Substitutions in a minibinder against Hfq

A phenylalanine on a β-strand of the RNA-binding protein Hfq, from a Cloacimonadota bacterium, marked the site addressed here. The starting design, a 94-residue minibinder, paired its first strand with that strand and laid its first helix over the neighbouring side chains. All structures and binding effects described here were computed, and none was measured.

Target sequence: MTNKSKVNIQDQLLYQARKEQIPLKIYLLRGLMLQGKVVSYDAYSVLIKGMGRFQLIFKHAISTIDFPEGMQLAYTDNNNKDS

Starting binder sequence: DEEEEEELEELFKLIIKRLRGAIKLVRKILKASGEEKEPELNVIVPLKKGVVKIRFNFPDGEIEEEVENLSEDRKAINKLVKELKELIKELLSQ

The two are predicted to dock like this:
Amino acid sequence: MTNKSKVNIQDQLLYQARKEQIPLKIYLLRGLMLQGKVVSYDAYSVLIKGMGRFQLIFKHAISTIDFPEGMQLAYTDNNNKDS
Amino acid sequence: DEEEEEELEELFKLIIKRLRGAIKLVRKILKASGEEKEPELNVIVPLKKGVVKIRFNFPDGEIEEEVENLSEDRKAINKLVKELKELIKELLSQ
């Protein structure tokens, strides 16, 4: 979609969340929700850590990333339904 | 059957490459933190009609996989799972 060459809103949000160690909620296409702090990410995936486990999540599976109120991010549309 | 397998193969290459990097990164983090417990790594690959989850513990643990049903892509998914498990065993033995 919009991840052709460079930084997009999602990458900006991931960058900020990692730097500030802000826990995220990551909603997957099939309704699963995962929580953790970003350890690393690249163009295709996000690695998070929460509750003593690491989770490597591939981005084409991500529906929405929900950020806590402290981030003031434009990427807050996280409806996990097909409306 | 047709050319959808090409798309899956490209996805698999990306998954394998990233998993290799993720395992190396997690090992580095564990070494720096001095963590006592052996943390779990959970790899989640959602597909059009299913999900593949692969779980294992550092530095040595049994690899567990969970595959939610996929009707037409079973052979490709089984190949992916096999390749990922082999990669994990290889990297953990280093």

Each mutant was compared with the baseline, the best design up to that point. All substitutions were in the binder.

The first mutant combined L to F at position 41 with V to R at position 45, both in the first strand. L41 had rested on target F54, and V45 on target F58. With these substitutions, the binder was predicted to hold the target far less firmly. No reliable pose emerged. A charge beside an aromatic ring may have been costly, but the extra bulk at 41 could also have contributed.

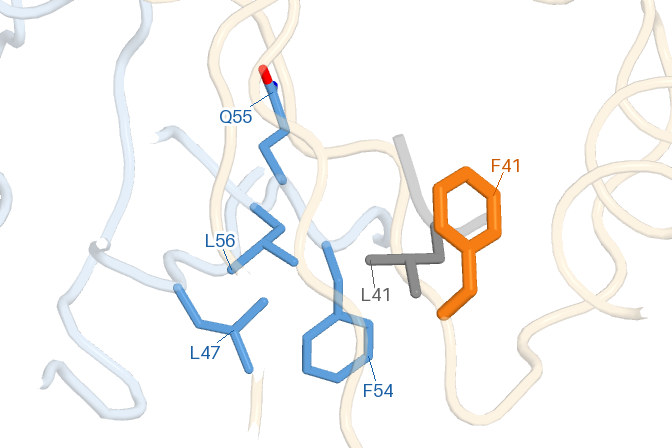
L to F at position 41, overlaid on the baseline pose near target F54 and L56, with the old side chain gray, the new one orange and target residues blue. Only one of the repeated predictions is pictured each time, with dashes for its possible hydrogen bonds; the discussion ignores those that don't recur across predictions.

Next came I to E at position 15, in the first helix, with V to Q at position 45. Both original residues had touched target F58. Interaction was predicted to be strongly disfavoured, and the binder found no dependable placement. Two polar side chains had replaced nonpolar ones around the same ring, which probably suited it poorly.

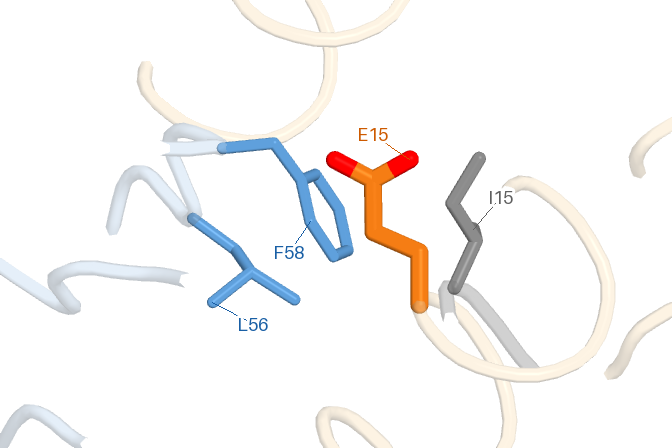
I to E at position 15, overlaid on the baseline pose beside target L56 and F58.

R to L at position 18 was paired with P to I at position 46. From the helix, R18 had hydrogen-bonded to target S40 and S45, formed a salt bridge with target D42 and lain against target L56 and F58. P46 had touched target A61. The computed verdict was a badly impaired binder, with no trustworthy pose. Leucine could make none of arginine's polar bonds, though this mutant could not separate that loss from the proline's.

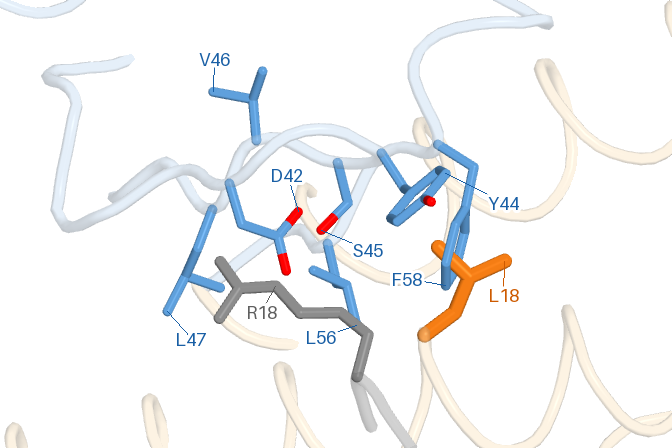
R to L at position 18, overlaid on the baseline pose near target D42, S45 and F58.

P to F at position 46 was then made alone, replacing the strand residue next to target A61. Predicted affinity fell steeply, and no credible complex formed. Proline is compact and restrains the backbone, so the large ring may have crowded the target's helix, or the strand may have lost a useful shape.

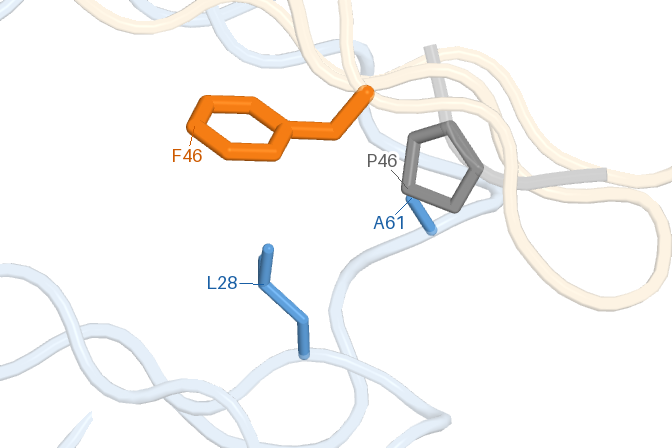
P to F at position 46, overlaid on the baseline pose near target L28 and A61.

Another mutant joined L to R at position 25 with I to M at position 44. L25, in the helix, had covered target V39. I44 had lain against target L28 and L34 and made a backbone hydrogen bond to target L56. The modelled effect on binding was highly unfavourable, leaving the pose undetermined. Either a charge on the valine or the loss of a β-branched strand residue could have been responsible.

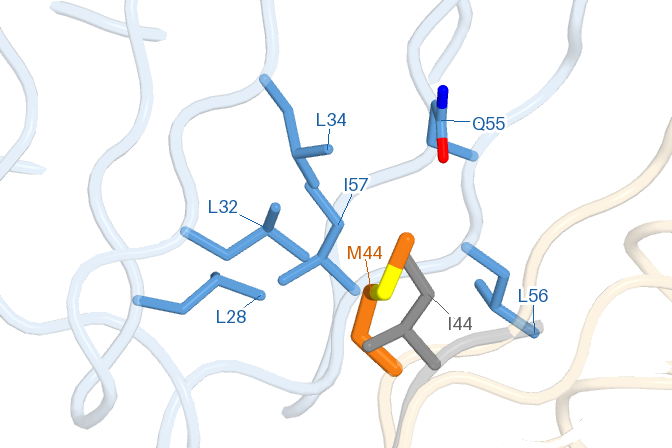
I to M at position 44, with target L28, L34 and L56.

A to K at position 22 was tested with L to Y at position 41. A22, in the helix, had touched target L56, and L41 target F54. This binder was expected to hold the target less firmly. K22 kept its contact and added a hydrogen bond to target S40 and a salt bridge to target D42, while Y41 stayed on target F54. However, binder R18 lay less closely against target D42, and binder I29 left target F54. The larger side chains may have displaced their neighbours.

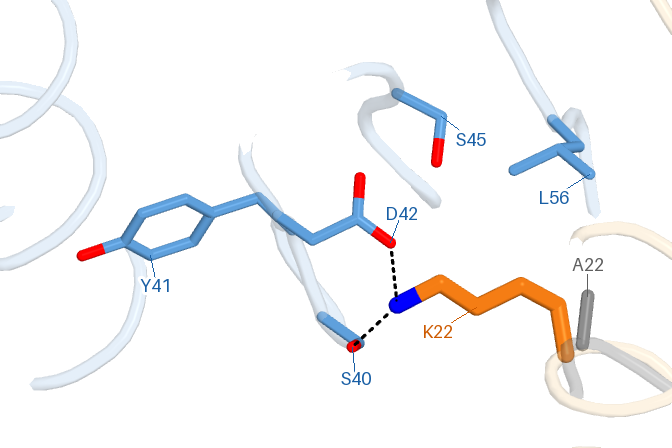
A to K at position 22, with target S40, D42 and L56.

L to A at position 11 shortened a helix residue that had no steady contact with the target. Interaction was predicted to be disfavoured. The alanine made no lasting contact either, and binder I44 lost touch with target L34. The leucine may have supported the binder's own fold, and through it the interface.

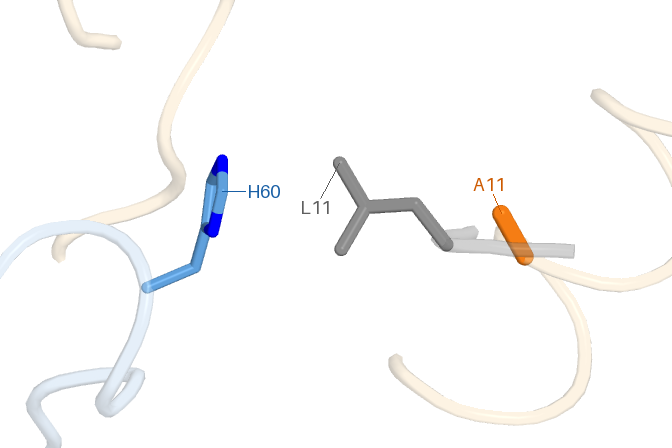
L to A at position 11, with target H60.

E to S at position 35 changed a loop residue that had formed a salt bridge with target K49. The computed verdict was an improved binder, and this mutant became the baseline. S35 had no steady target contact. Binder V51 reached target A61, while binder P39 left target F54 and binder R55 came near the like-charged target R53. These shifts did not clearly explain the gain, although exposed salt bridges are often worth little.

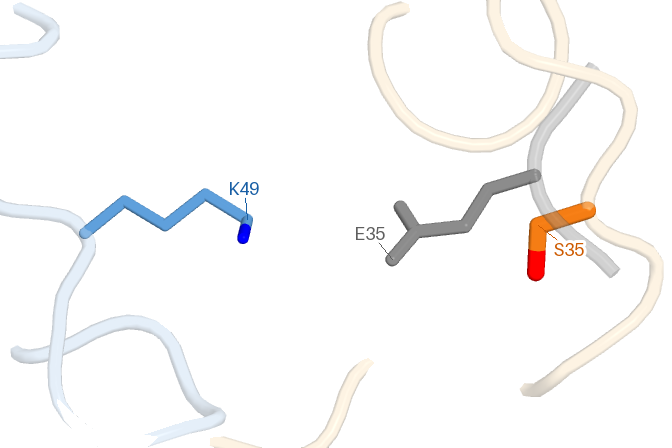
E to S at position 35, with target K49.

On that baseline, V to I at position 26 was combined with P to L at position 46. V26, in the helix, had touched target F54, and P46 now met target H60 as well as A61. Predicted affinity dropped sharply, with no settled pose. Suspicion fell on position 46, where losing the proline had already been enough to do this.

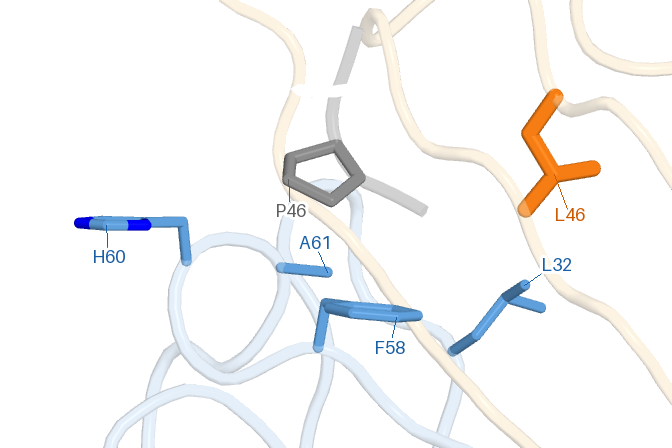
P to L at position 46, overlaid on the baseline pose near target F58, H60 and A61.

V to F at position 45 enlarged a strand residue that only grazed target F58 and A61 in this baseline. The modelled effect on binding was severely unfavourable. F45 did lie against target F58, but the pose shifted. Binder L19 and L30 came off target L56 and F54 respectively, and binder N42 lost a hydrogen bond to target Q55. There was apparently too little room for the ring.

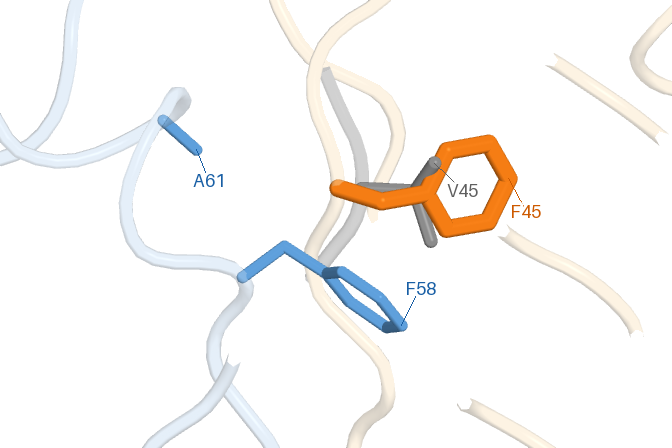
V to F at position 45, with target F58 and A61.

Two helix substitutions followed, I to L at position 15 and L to M at position 19. The old residues had rested on target F58 and L56 respectively. The binder was predicted to hold the target much less firmly. M19 stayed on target L56, but L15 had no steady contact. Binder R18 also left target F58, which binder L11 and P46 touched instead. Branching close to the backbone may have mattered at 15, though the methionine could not be cleared.

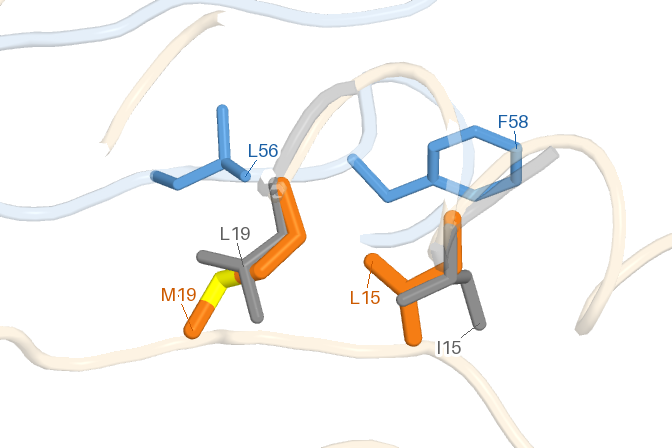
I to L at position 15 and L to M at position 19, with target L56 and F58.

E to V at position 40 altered the loop just before the first strand. E40 had lain along target R53, formed a salt bridge with it and made a backbone hydrogen bond to target F54. Interaction was expected to be disfavoured. V40 kept the nonpolar contact and the backbone bond, so the missing salt bridge was the likely cost. Unlike the one at 35, this charge pair directly adjoined the paired strands.

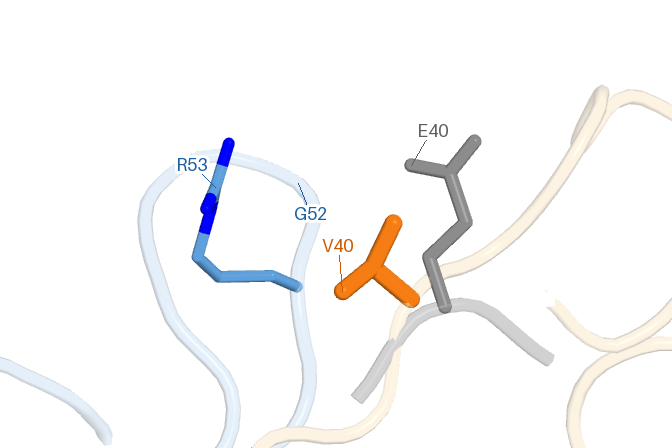
E to V at position 40, with target G52 and R53.

L to I at position 14 reshaped the helix residue lying on target Y44. The computed verdict was an impaired binder. I14 still touched the tyrosine, binder P46 gained target F58, and binder R55 moved away from target R53. The contacts offered no explanation, though isoleucine generally suits a helix less well than leucine.

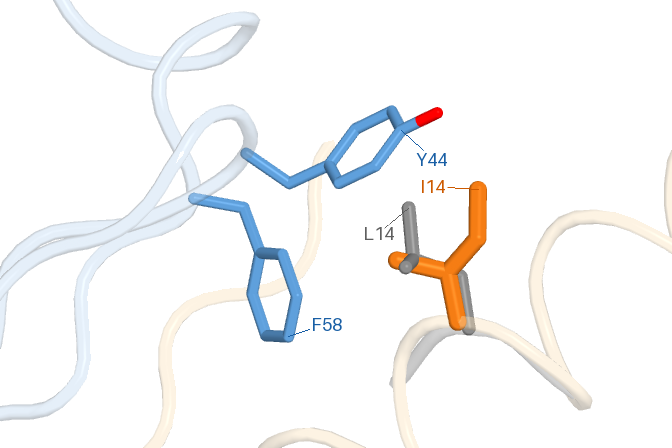
L to I at position 14, with target Y44 and F58.

P to L at position 46 was also made by itself, at the contact with target H60 and A61. Predicted affinity fell a long way, and the pose was again unresolved. This substitution was therefore sufficient to account for the earlier result with isoleucine at 26. Like phenylalanine, leucine seemed unable to reproduce proline's compact, restrained shape.

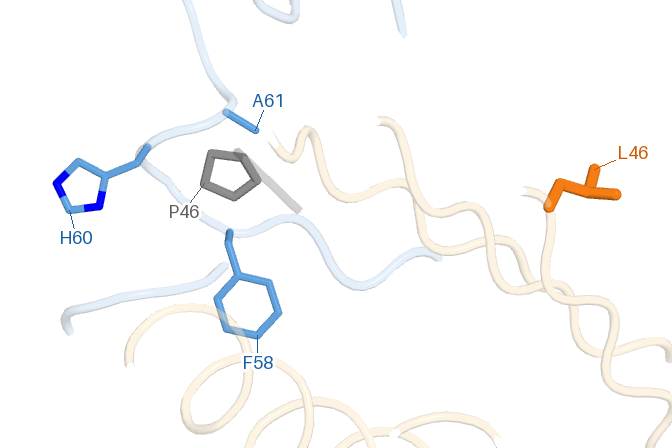
P to L at position 46, overlaid on the baseline pose beside target F58, H60 and A61.

L to E at position 25 put an acid in place of the helix residue covering target V39. The modelled effect on binding was unfavourable. E25 only brushed target V39, S40 and L47. Binder I29 picked up target V39 and binder P39 regained target F54, but binder L19 and L30 lost their contacts. Together with the earlier arginine, this suggested that a charge was a poor partner for this nonpolar patch.

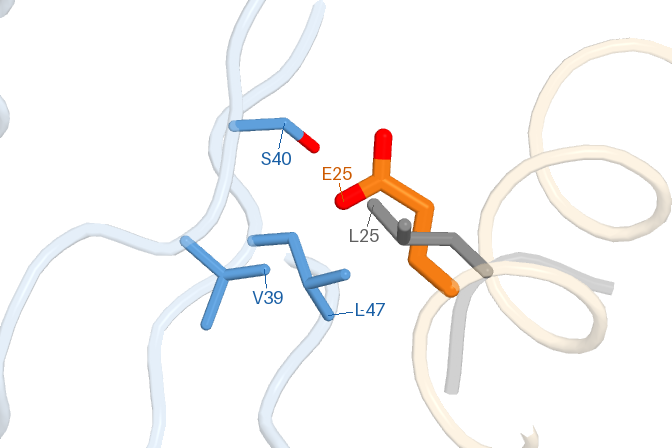
L to E at position 25, with target V39, S40 and L47.

L to W at position 14 set a large aromatic where leucine had met target Y44. The binder was predicted to hold the target far less firmly. W14 kept that contact, and the other shifts matched those seen with isoleucine, so the contacts did not explain the larger loss. Both results hinted that leucine's particular shape mattered here.

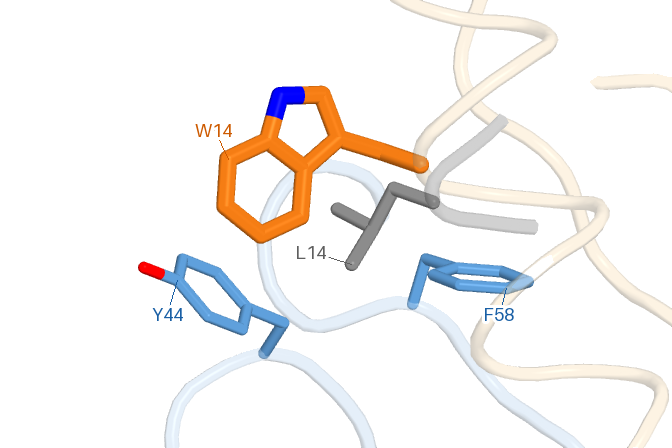
L to W at position 14, with target Y44 and F58.

N to L at position 42 was paired with P to Q at position 46. N42, in the first strand, had made backbone hydrogen bonds to target F54 and L56, touched target R53 and hydrogen-bonded to target Q55. P46 had met target H60 and A61. Interaction was predicted to be heavily disfavoured, with no reliable placement. Leucine lacked a polar side chain for the glutamine, but losing the proline might have sufficed.

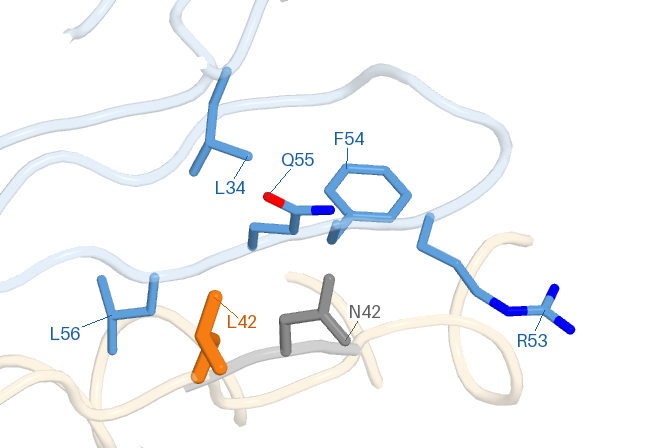
N to L at position 42, with target R53, F54, Q55 and L56.

N to Q at position 42 lengthened the side chain that had bonded to target Q55 by one methylene. The computed verdict was a greatly impaired binder, without a dependable pose. Since the amide was retained, asparagine's short reach probably mattered as well as its polarity.

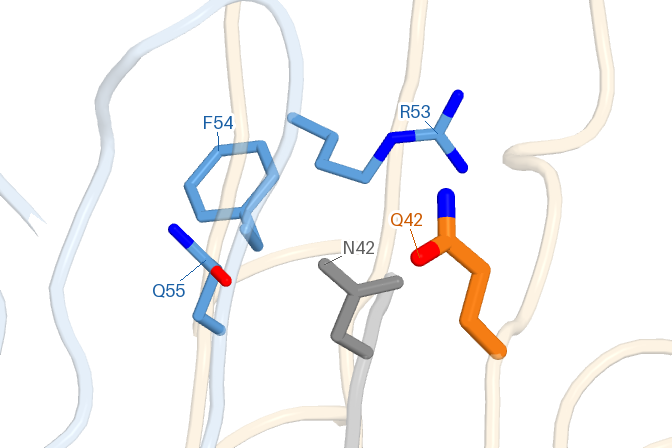
N to Q at position 42, overlaid on the baseline pose near target R53, F54 and Q55.

I to V at position 15 was combined with V to I at position 26. These helix residues had touched target F58 and F54 respectively. Predicted affinity climbed, and both substitutions were carried forward. V15 stayed on target F58, which binder P46 now also reached, while I26 kept target F54 and added target L47. Trimming one side chain and extending the other may have seated the helix better, but neither was tested alone.

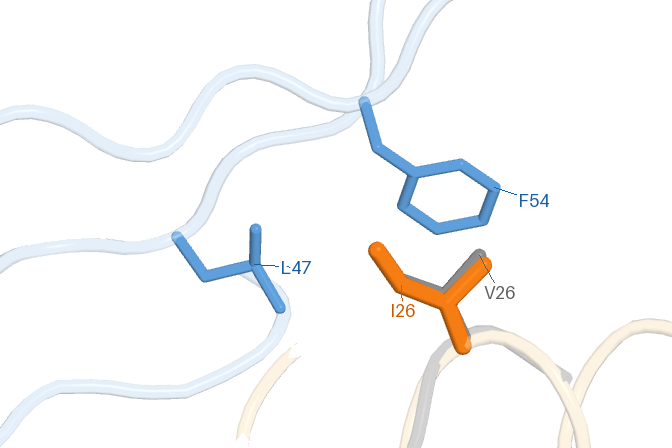
V to I at position 26, with target L47 and F54.

That mutant was the best design overall, carrying valine at 15, isoleucine at 26 and serine at 35. It was predicted to bind far better than the start, and its interface was modelled with confidence.

Final binder sequence: DEEEEEELEELFKLVIKRLRGAIKLIRKILKASGSEKEPELNVIVPLKKGVVKIRFNFPDGEIEEEVENLSEDRKAINKLVKELKELIKELLSQ

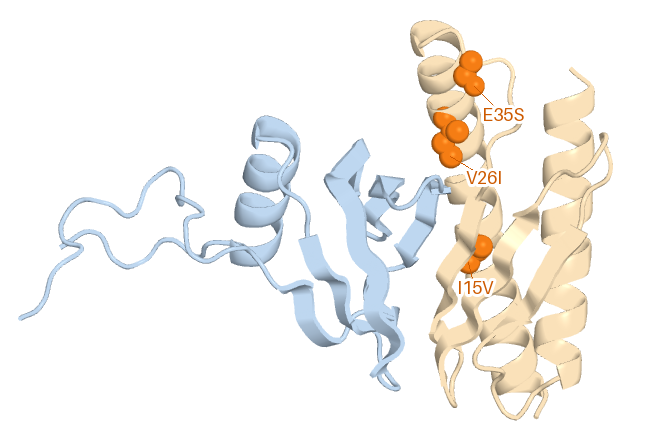
The final complex, with the target pale blue, the binder pale orange and the side chains that differ from the start as orange spheres.

The predictions favoured a binder whose strand paired with the target backbone at F54, L56 and F58, using binder positions 40, 42 and 44. Along that stretch they favoured glutamate at 40 for target R53, asparagine at 42 for target Q55, a small valine at 45, and proline at 46 against target F58, H60 and A61. Binder L41 on target F54 and binder I44 on target L28, L34 and I57 completed the strand's contacts, though neither was changed alone.

On the helix, the favoured side chains were mostly medium-sized and aliphatic: leucine at 14 for target Y44, a β-branched residue at 15 for target F58, leucine at 19 for target L56, leucine at 25 for target V39, and isoleucines at 26 and 29 for target F54. Binder R18 supplied a salt bridge to target D42, and L11 seemed to give indirect support. The predictions argued against large aromatics at 14, 45 and 46, charges on the nonpolar patches, a longer amide at 42 and every tested replacement of the proline. The salt bridge from binder position 35 appeared dispensable.